Nanobody design against a Desulfobulbaceae DUF5619 domain-containing protein

Target sequence: MQEIHITVDGIALDFETAKNIALAVAEKEGDEPMLISWNDRARDKHSPSCVKCELHGAPGWEVYGRNHGGRVRISVNKDDYVFIYS

Starting nanobody: QVQLQESGGGLVQAGGSLRLSCAASGRSISTYVMGWFRQAPGKEREFVAAVSRRGRNTYNADSVKGRFTISRDNAKNTVSLQMNSLKPEDTAVYYCAADRYSIVDAGDYKYWGQGTQVTVSS

Predicted structure:
């Protein structure tokens, strides 16, 4: 799974803005990407919501993304937001 | 602004097949990821399948891989779910859903249909 790190500075960042930035990058890296999993660290929320918080020492949303067709992992502001796209 | 309506549910014997359809109105679905979810009584709504905006990529839940096929026809503004080799555990209300990005988590989908009942008898 390819990893991409994005730093956004000079604006107040929220989940929707981070998601839109990550999508633009994902569309450059693949054809018709679909969001498989994500994490919002500040709000302690993730998708899929039904996966466990941790599996073998890794976050459940990350393991899920890797095992279900994740091709690119996009980290925004040192994992403040993470998006895994197909 | 997108209205979704499912059809094609019904009663079918185990091993049988059924095709669900979801008609969209209000707006074109060409900019949406389309998905199917299902909910059995007393259980949480679970992901079944999703298809990318132009149909180039599809994803199925592990429980339905090889048996269910999602497809879309953007010209007709519809999405379909072909269900083969049906099992009693596939019995549920099936929902069509739309979102611009997401595949799996029901909480991420913005627009939902009313649902259609599928019952698989043994």
């Amino acid at each position: 799974m390819q990893e991409i790190h994005i730093t956004v500075d000079g604006i107040a960042l929220d989940f929707e803005t981070a998601k839109n930035i990550a999508l633009a990058v994902a569309e450059k890296e693949g054809d018709e990407p679909m969001l498989i999993s994500w994490n919002d660290r500040a709000r302690d929320k993730h998708s899929p919501s039904c996966v466990k918080c941790e599996l073998h020492g890794a976050p459940g949303w990350e393991v899920y993304g890797r095992n279900h067709g994740g091709r690119v992992r996009i980290s925004v502001n040192k994992d403040d937001y993470v998006f895994i796209y197909s | 602004q997108v209205q979704l309506q499912e059809s094609g549910g019904g009663l079918v014997q185990a091993g049988g097949s059924l095709r669900l359809s979801c008609a969209a109105s209000g707006r074109s679905i060409s900019t949406y990821v389309m998905g199917w979810f299902r909910q059995a009584p007393g259980k949480e709504r679970e992901f079944v399948a999703a298809v990318s905006r132009r149909g180039r990529n599809t994803y199925n839940a592990d429980s339905v891989k090889g048996r269910f096929t999602i497809s879309r026809d953007n010209a007709k503004n519809t999405v379909s779910l072909q269900m083969n080799s049906l099992k009693p555990e596939d019995t549920a209300v099936y929902y069509c859903a739309a979102d611009r990005y997401s595949i799996v988590d029901a909480g991420d989908y913005k627009y939902w249909g009313q649902g259609t009942q599928v019952t698989v008898s043994s």

Structures and outcomes here were all computed, and none rests on a binding measurement. Numbering is sequential along each chain, not an antibody scheme.

The starting nanobody sat mainly on the target's Asp31 to Leu35 loop and the neighboring strands. CDR2 met the acidic Glu27, Asp31 and Glu32, while Val33 of CDR1 touched the target's Met34. In CDR3, Tyr101 and Ile103 made backbone hydrogen bonds with the target's Leu35, and Val104, Asp105 and Asp108 reached the patch around its Trp38, Ser47 and Tyr64.

1. Assessment of I103A suggested better predicted binding, and this candidate became the current lead. In CDR3, Ile103 had rested against the target's Met34, Leu35 and Ile36. Alanine kept only the Met34 contact and the backbone hydrogen bond with Leu35, while the binder's Tyr59 moved from the target's Met34 and Ser86 to His68. A small side chain may let the backbones pair more comfortably.

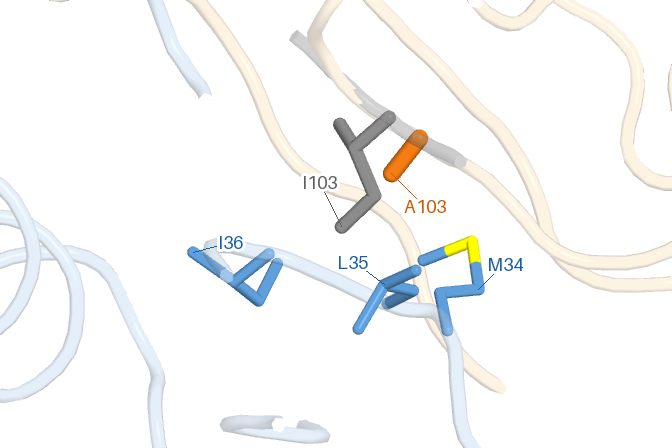
I103A beside the target's Met34, Leu35 and Ile36, with the old side chain gray, the new one orange and target residues blue. These views use one predicted model apiece and draw its polar contacts as dashes; a bond that most other predictions lack is treated as absent in the text.

2. With R54H, N57Y, S102F and A103V, predicted affinity sank below the current lead's. Phe102 added contacts with the target's Lys19, Leu35 and Trp38, and Val103 with Leu35. In CDR2, however, Tyr57 lacked asparagine's hydrogen bonds to the target's Asp31 and Glu32 backbone. The extra nonpolar contact apparently did not compensate, though no single change could be blamed.

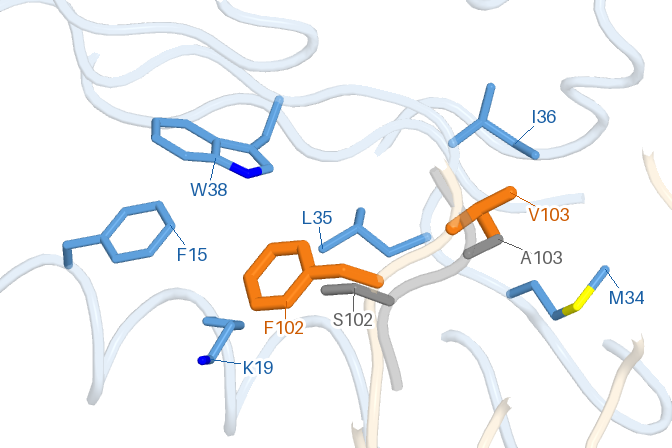
A103V and S102F with the target's Lys19, Met34, Leu35 and Trp38.

3. R56L seemed to leave modelled complex formation about the same, and was not kept. Leucine gave up this CDR2 arginine's salt bridges with the target's Asp31 and Glu32, but still touched Glu32 and bonded to it through the backbone. Those bridges were probably worth little, as is common for exposed ion pairs.

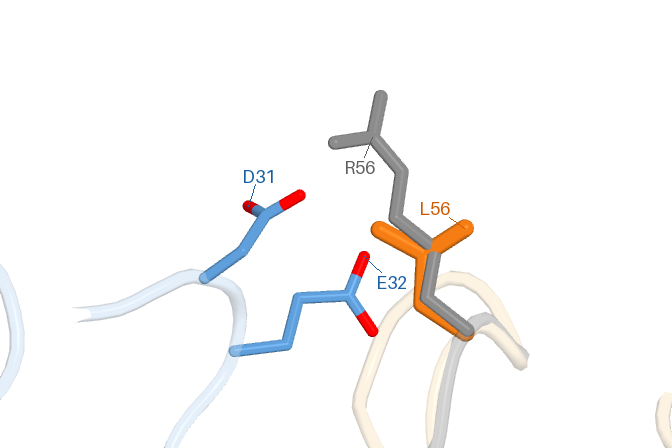
R56L beside the target's Asp31 and Glu32.

4. The G55K candidate's predicted grip was looser than the current lead's. Glycine and lysine alike only grazed the target's Glu32, and the binder's Tyr59 regained the target's Met34 and Ser86, so the contacts did not explain the loss. This CDR2 turn may need a backbone shape that glycine adopts most easily.

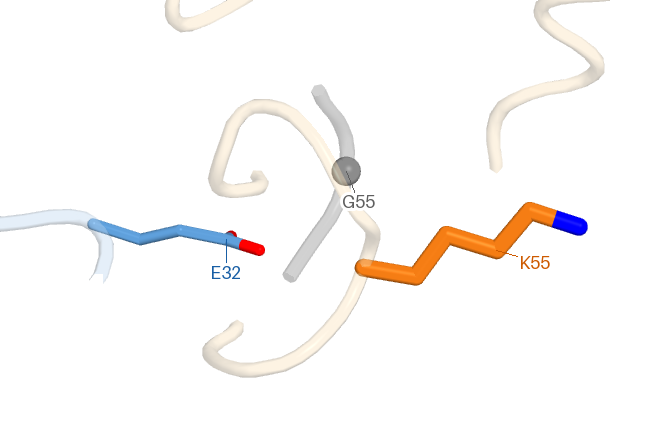
G55K near the target's Glu32.

5. R53H with Y59I was predicted to bind better and became the current lead. His53 traded arginine's salt bridge with the target's Glu27 for contact with Glu32. Ile59 lost tyrosine's hydrogen bond to the target's Tyr64 but lay across Met34, Ile36 and His68, a largely nonpolar patch that plausibly suits a branched hydrocarbon. The binder's Arg54 also gained a salt bridge to the target's Asp31. The two changes shared the credit.

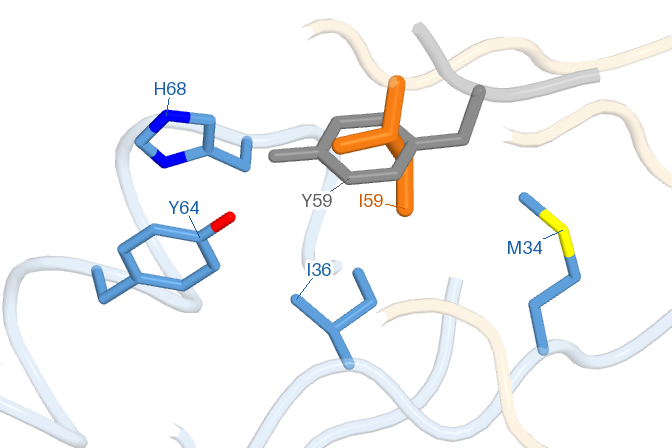
Y59I among the target's Met34, Ile36, Tyr64 and His68.

6. The candidate with S52T, A103T and D108P underperformed the current lead in the predictions. Thr52 kept serine's contacts with the target's Glu32 and Met34, and Pro108 replaced an aspartate that had hardly been engaged. Thr103 lost its hold on Met34, and both it and the binder's Tyr101 lost their backbone bonds with the target's Leu35. That unpairing was a likely cost.

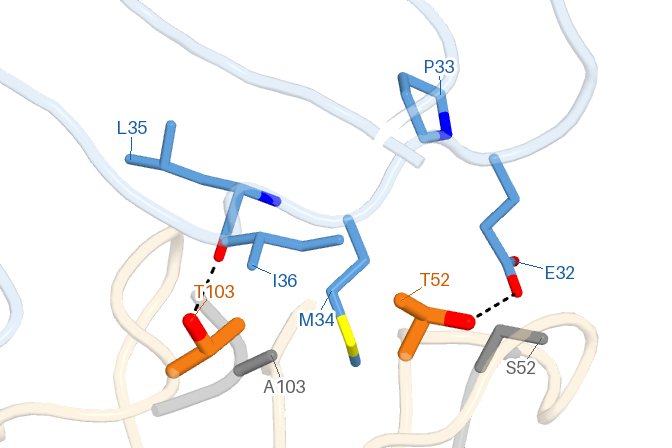
S52T and A103T along the target's Glu32 to Ile36.

7. Evaluation of R54S, I59Y, A103Y and D108G pointed to far poorer predicted binding. Tyr103 reached the target's Lys19 but gave up the Met34 contact and the Leu35 backbone bond. Tyr59 exchanged the target's Ile36 for Ser86, Ser54 replaced salt bridges with a hydrogen bond to the target's Glu32, and Gly108 made no lasting contact. Bulk at 103 was a suspect, but was not isolated.

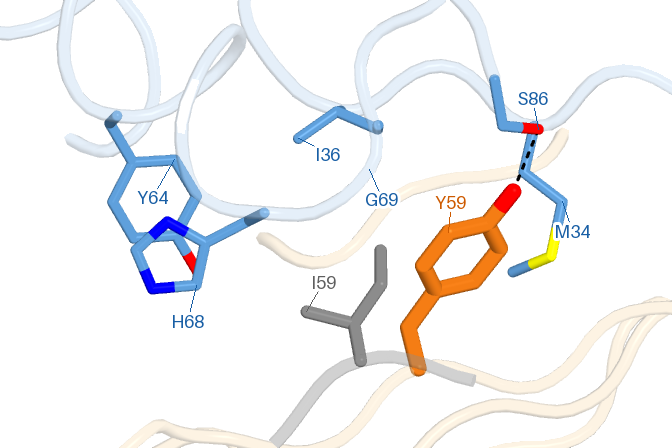
I59Y with the target's Met34, Ile36, His68 and Ser86.

8. With G55E and A103R, computed affinity fell far below the current lead's. Arg103 lay against the target's Phe15, Leu35 and Trp38, bringing its positive charge close to Lys19, and the backbone bonds from binder positions 101 and 103 to Leu35 disappeared. Glu55 only brushed the target's Glu32. Charge repulsion, lost pairing and removal of the CDR2 glycine could each have contributed.

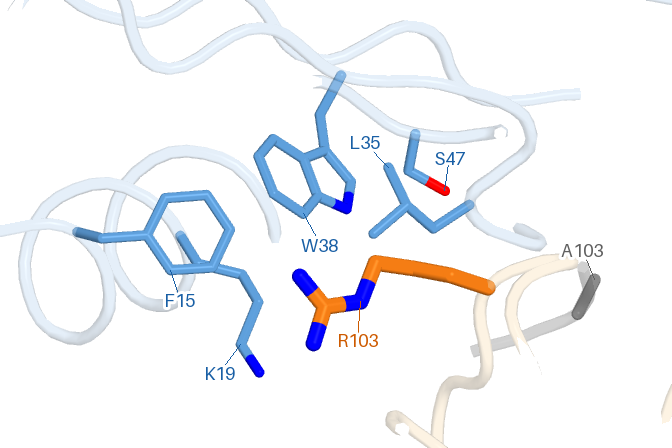
A103R near the target's Phe15, Lys19, Leu35 and Trp38, with the old binder laid onto the new pose.

9. D108I appeared to leave predicted complex formation unaffected, so the current lead stayed. Aspartate at this CDR3 position had only skimmed the target's Lys19 and Trp38, whereas isoleucine settled against Phe15 and Trp38. A hydrocarbon suits those aromatic rings, but the added contact brought no clear gain by itself.

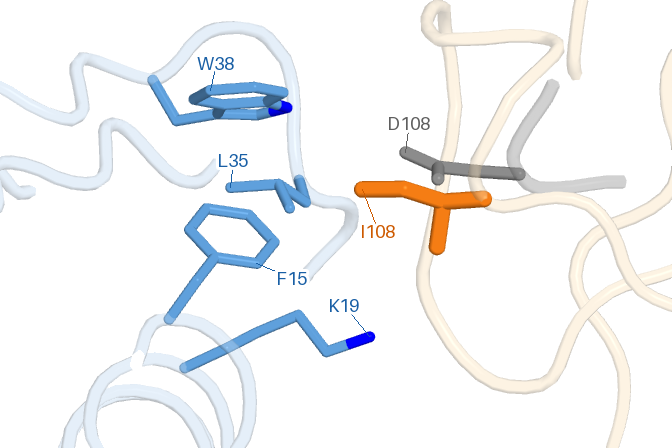
D108I beside the target's Phe15, Lys19 and Trp38.

10. The modelled grip of R54H with I59V was about as tight as the current lead's, and neither change was kept. His54 lost the salt bridges to the target's Asp31 and Glu32, and the shorter Val59 scarcely reached its Met34, Ile36 and His68. New contacts from the binder's Arg56 and Asn57 to the target's acidic loop may have offset these losses.

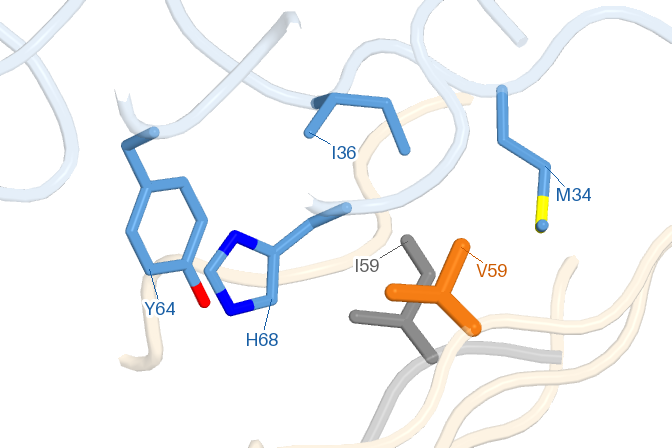
I59V facing the target's Met34, Ile36 and His68.

11. The candidate combining R54S, Y101S, V104T and D108I was predicted to bind better and became the current lead. Ser54 hydrogen-bonded to the target's Glu32 in place of arginine's salt bridges. Ser101 gave up tyrosine's contacts with the target's Glu27 but kept Leu23 and the Leu35 backbone bond. Thr104 swapped the target's Pro48 and Tyr64 for a hydrogen bond to the Ile36 backbone, and Ile108 covered Phe15, Lys19 and Trp38. Since D108I alone had been neutral, the gain presumably needed at least one other change.

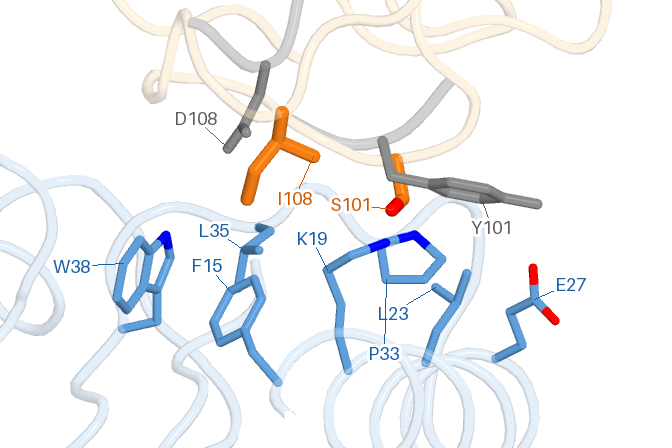
Y101S and D108I with the target's Phe15, Lys19, Leu23, Leu35 and Trp38.

12. S54I with N57L performed worse than the current lead in the modelling. Ile54 still touched the target's Glu32 but could not make serine's side-chain hydrogen bond. Leu57 gained contact with the target's Met34 and Gly69, while the binder's framework Asp62 lost its bond to the target's His68. Nonpolar groups may be a poor exchange for polar ones at these CDR2 positions.

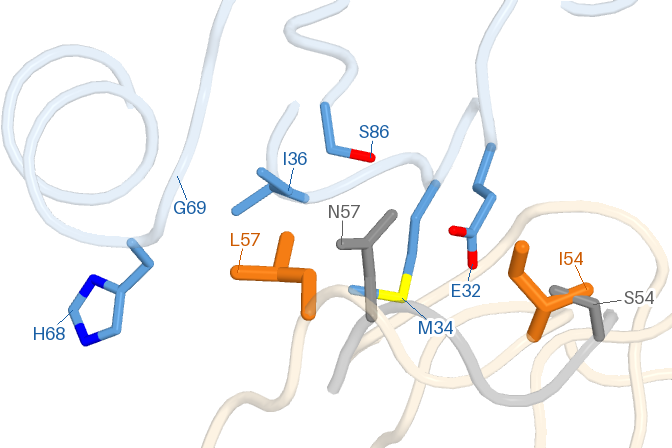
N57L and S54I near the target's Glu32, Met34 and Gly69.

13. Assessment of S52N, I59L, S101G and T104A suggested much weaker predicted binding. Asn52 preserved serine's contacts, but Leu59 let go of the target's Met34 and Ile36, Gly101 lost Leu23, and Ala104 lost the bond to the Ile36 backbone. The binder's Asp105 also stopped bonding to the target's Ser47. The interface had thinned in several places, and the losses probably added up.

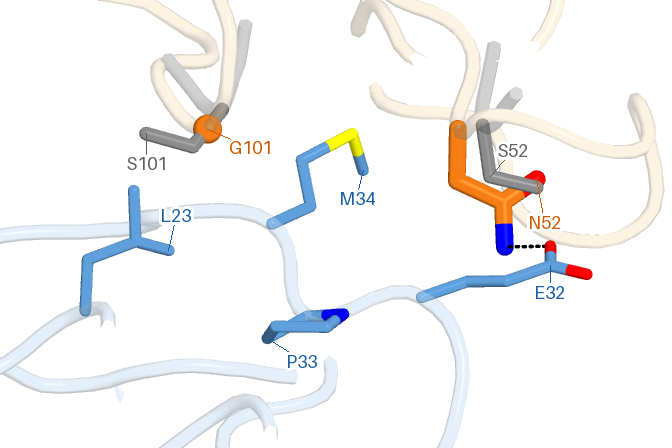
S101G and S52N with the target's Leu23, Glu32 and Met34.

14. With S52G, S54W, A103T and I108T, expected affinity dropped far below the current lead's. Gly52 and Trp54 both lost serine's side-chain hydrogen bond to the target's Glu32. Thr108 lost the target's Lys19, and the binder's Asp105 no longer bonded to the target's Trp38 or Ser47. Thr103 kept the pairing with the target's Leu35 this time, so the missing polar bonds were the more visible explanation.

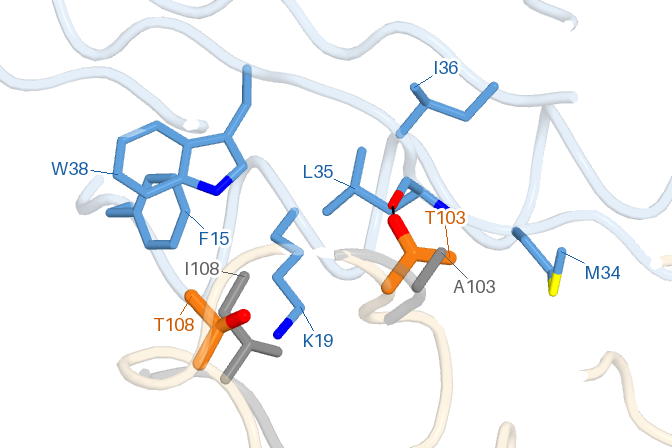
A103T and I108T beside the target's Phe15, Met34, Leu35 and Trp38.

15. R56Q with S101P seemed to strongly disfavor the modelled complex. Gln56 lost the salt bridge to the target's Asp31, though a similar loss had been tolerated in candidate 3. Pro101 still touched the target's Leu23 but lost the backbone bond with Leu35. Proline has no amide hydrogen to donate and restricts the backbone, making it the likelier cause.

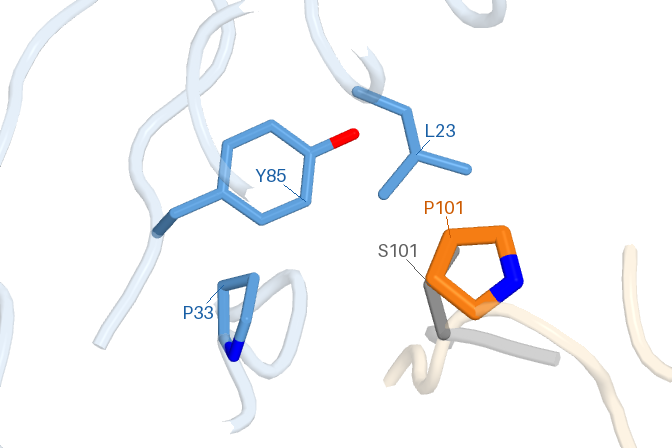
S101P near the target's Leu23 and Pro33.

16. The candidate with T31D, S102T and T104V had a tighter predicted grip and became the current lead. Position 31 in CDR1 stayed clear of the target, and Thr102, like serine, only grazed the target's Leu35. Val104 exchanged threonine's hydrogen bond for nonpolar contact with the target's Ile36 and Tyr64. This was the only evident interface difference, though its effect was not tested separately.

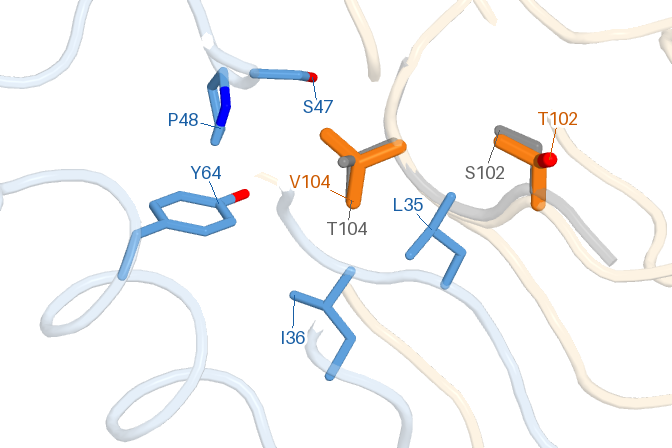
T104V and S102T with the target's Leu35, Ile36 and Tyr64.

17. R100K, S101G and V104A together were predicted to bind far worse. In CDR3, Lys100 lost arginine's salt bridge to the target's Glu27 and most of its contact with Leu23. Gly101 kept its backbone bond but also left Leu23, and Ala104 was too short to rest firmly on the target's Ile36 and Tyr64. As in candidate 13, trimming 101 and 104 probably left nonpolar surface uncovered.

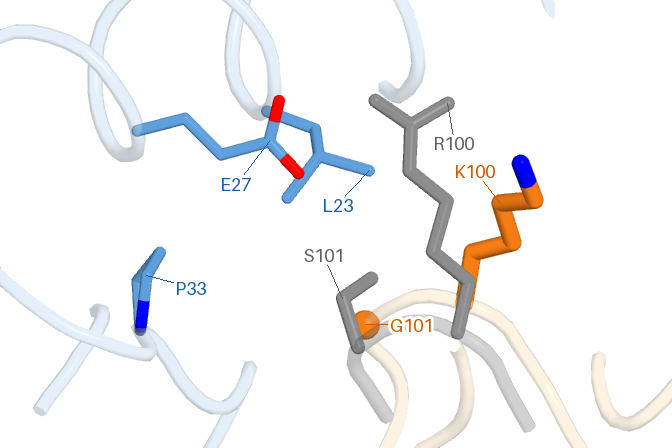
S101G and R100K beside the target's Leu23 and Glu27.

18. V33A, S52M, R100K and S101E greatly underperformed the current lead in the predictions. Ala33 lost the target's Met34, Met52 could not bond to Glu32 as serine had, and Lys100 disengaged. Glu101 formed a salt bridge with the target's Lys19, but the backbone pairing with Leu35 passed from binder positions 101 and 103 to Thr102. CDR3 appeared to have slipped out of register.

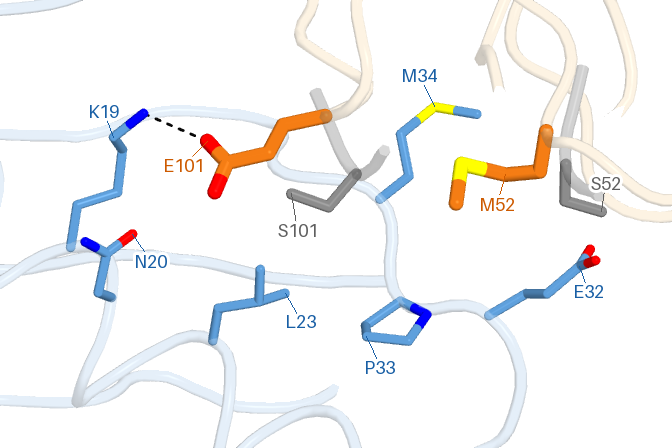
S101E and S52M with the target's Lys19, Leu23, Glu32 and Met34.

19. Evaluation of R100K alone suggested essentially unchanged predicted binding, and it was not kept. Lysine lost both the contact with the target's Leu23 and the salt bridge to Glu27. These seemed dispensable, which pointed to the accompanying changes as the main trouble in candidates 17 and 18.

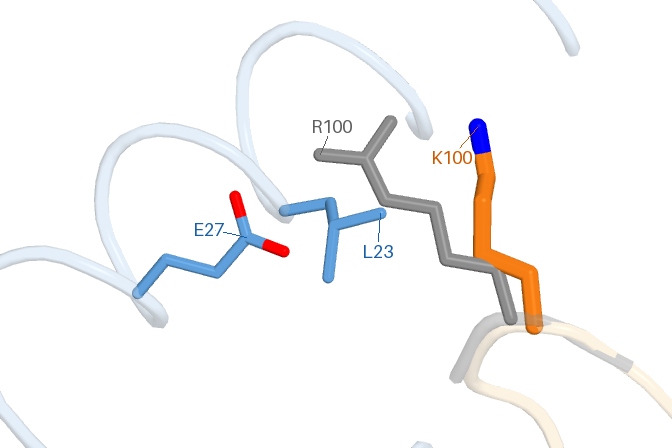
R100K near the target's Leu23 and Glu27.

The best design was candidate 16, carrying T31D, R53H, R54S, Y59I, Y101S, S102T, I103A and D108I, with Val104 restored. It was predicted to bind far better than the start, with a confidently modelled interface.

Final sequence: QVQLQESGGGLVQAGGSLRLSCAASGRSISDYVMGWFRQAPGKEREFVAAVSHSGRNTINADSVKGRFTISRDNAKNTVSLQMNSLKPEDTAVYYCAADRSTAVDAGIYKYWGQGTQVTVSS

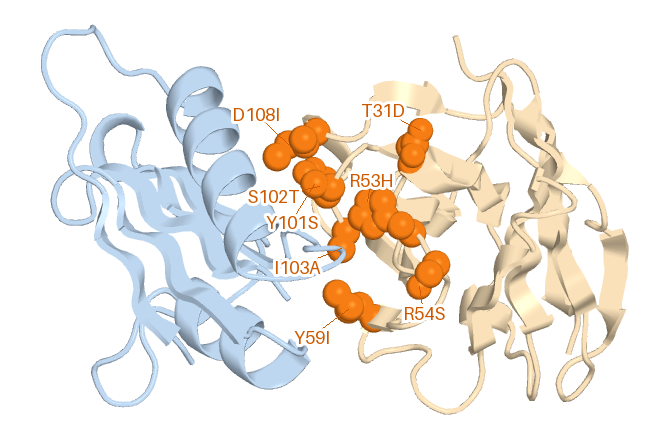
The whole final complex, with the target pale blue, the binder pale orange and side chains that differ from the start as orange spheres.

The predictions favored a CDR3 whose backbone pairs with the target's Leu35, with serine at 101 also touching Leu23 and a small alanine at 103. Around it they favored moderate nonpolar side chains: the binder's Val33 on the target's Met34, Ile59 on Met34 and Ile36, and Val104 on Ile36 and Tyr64. Ile108 fitted the target's Phe15 and Trp38 but was neutral alone. The preferred polar contacts ran from the binder's Ser52 and Ser54 to the target's Glu32, and from Asp105 to the target's Trp38 and Ser47. Salt bridges from binder positions 56 and 100 appeared optional.

The predictions argued against replacing the binder's Gly55, enlarging 103, putting proline, glycine or glutamate at 101, shrinking 104 to alanine, or removing the hydrogen-bonding group at 52. Apart from G55K and I103A, those warnings came from combined changes and are correspondingly less certain.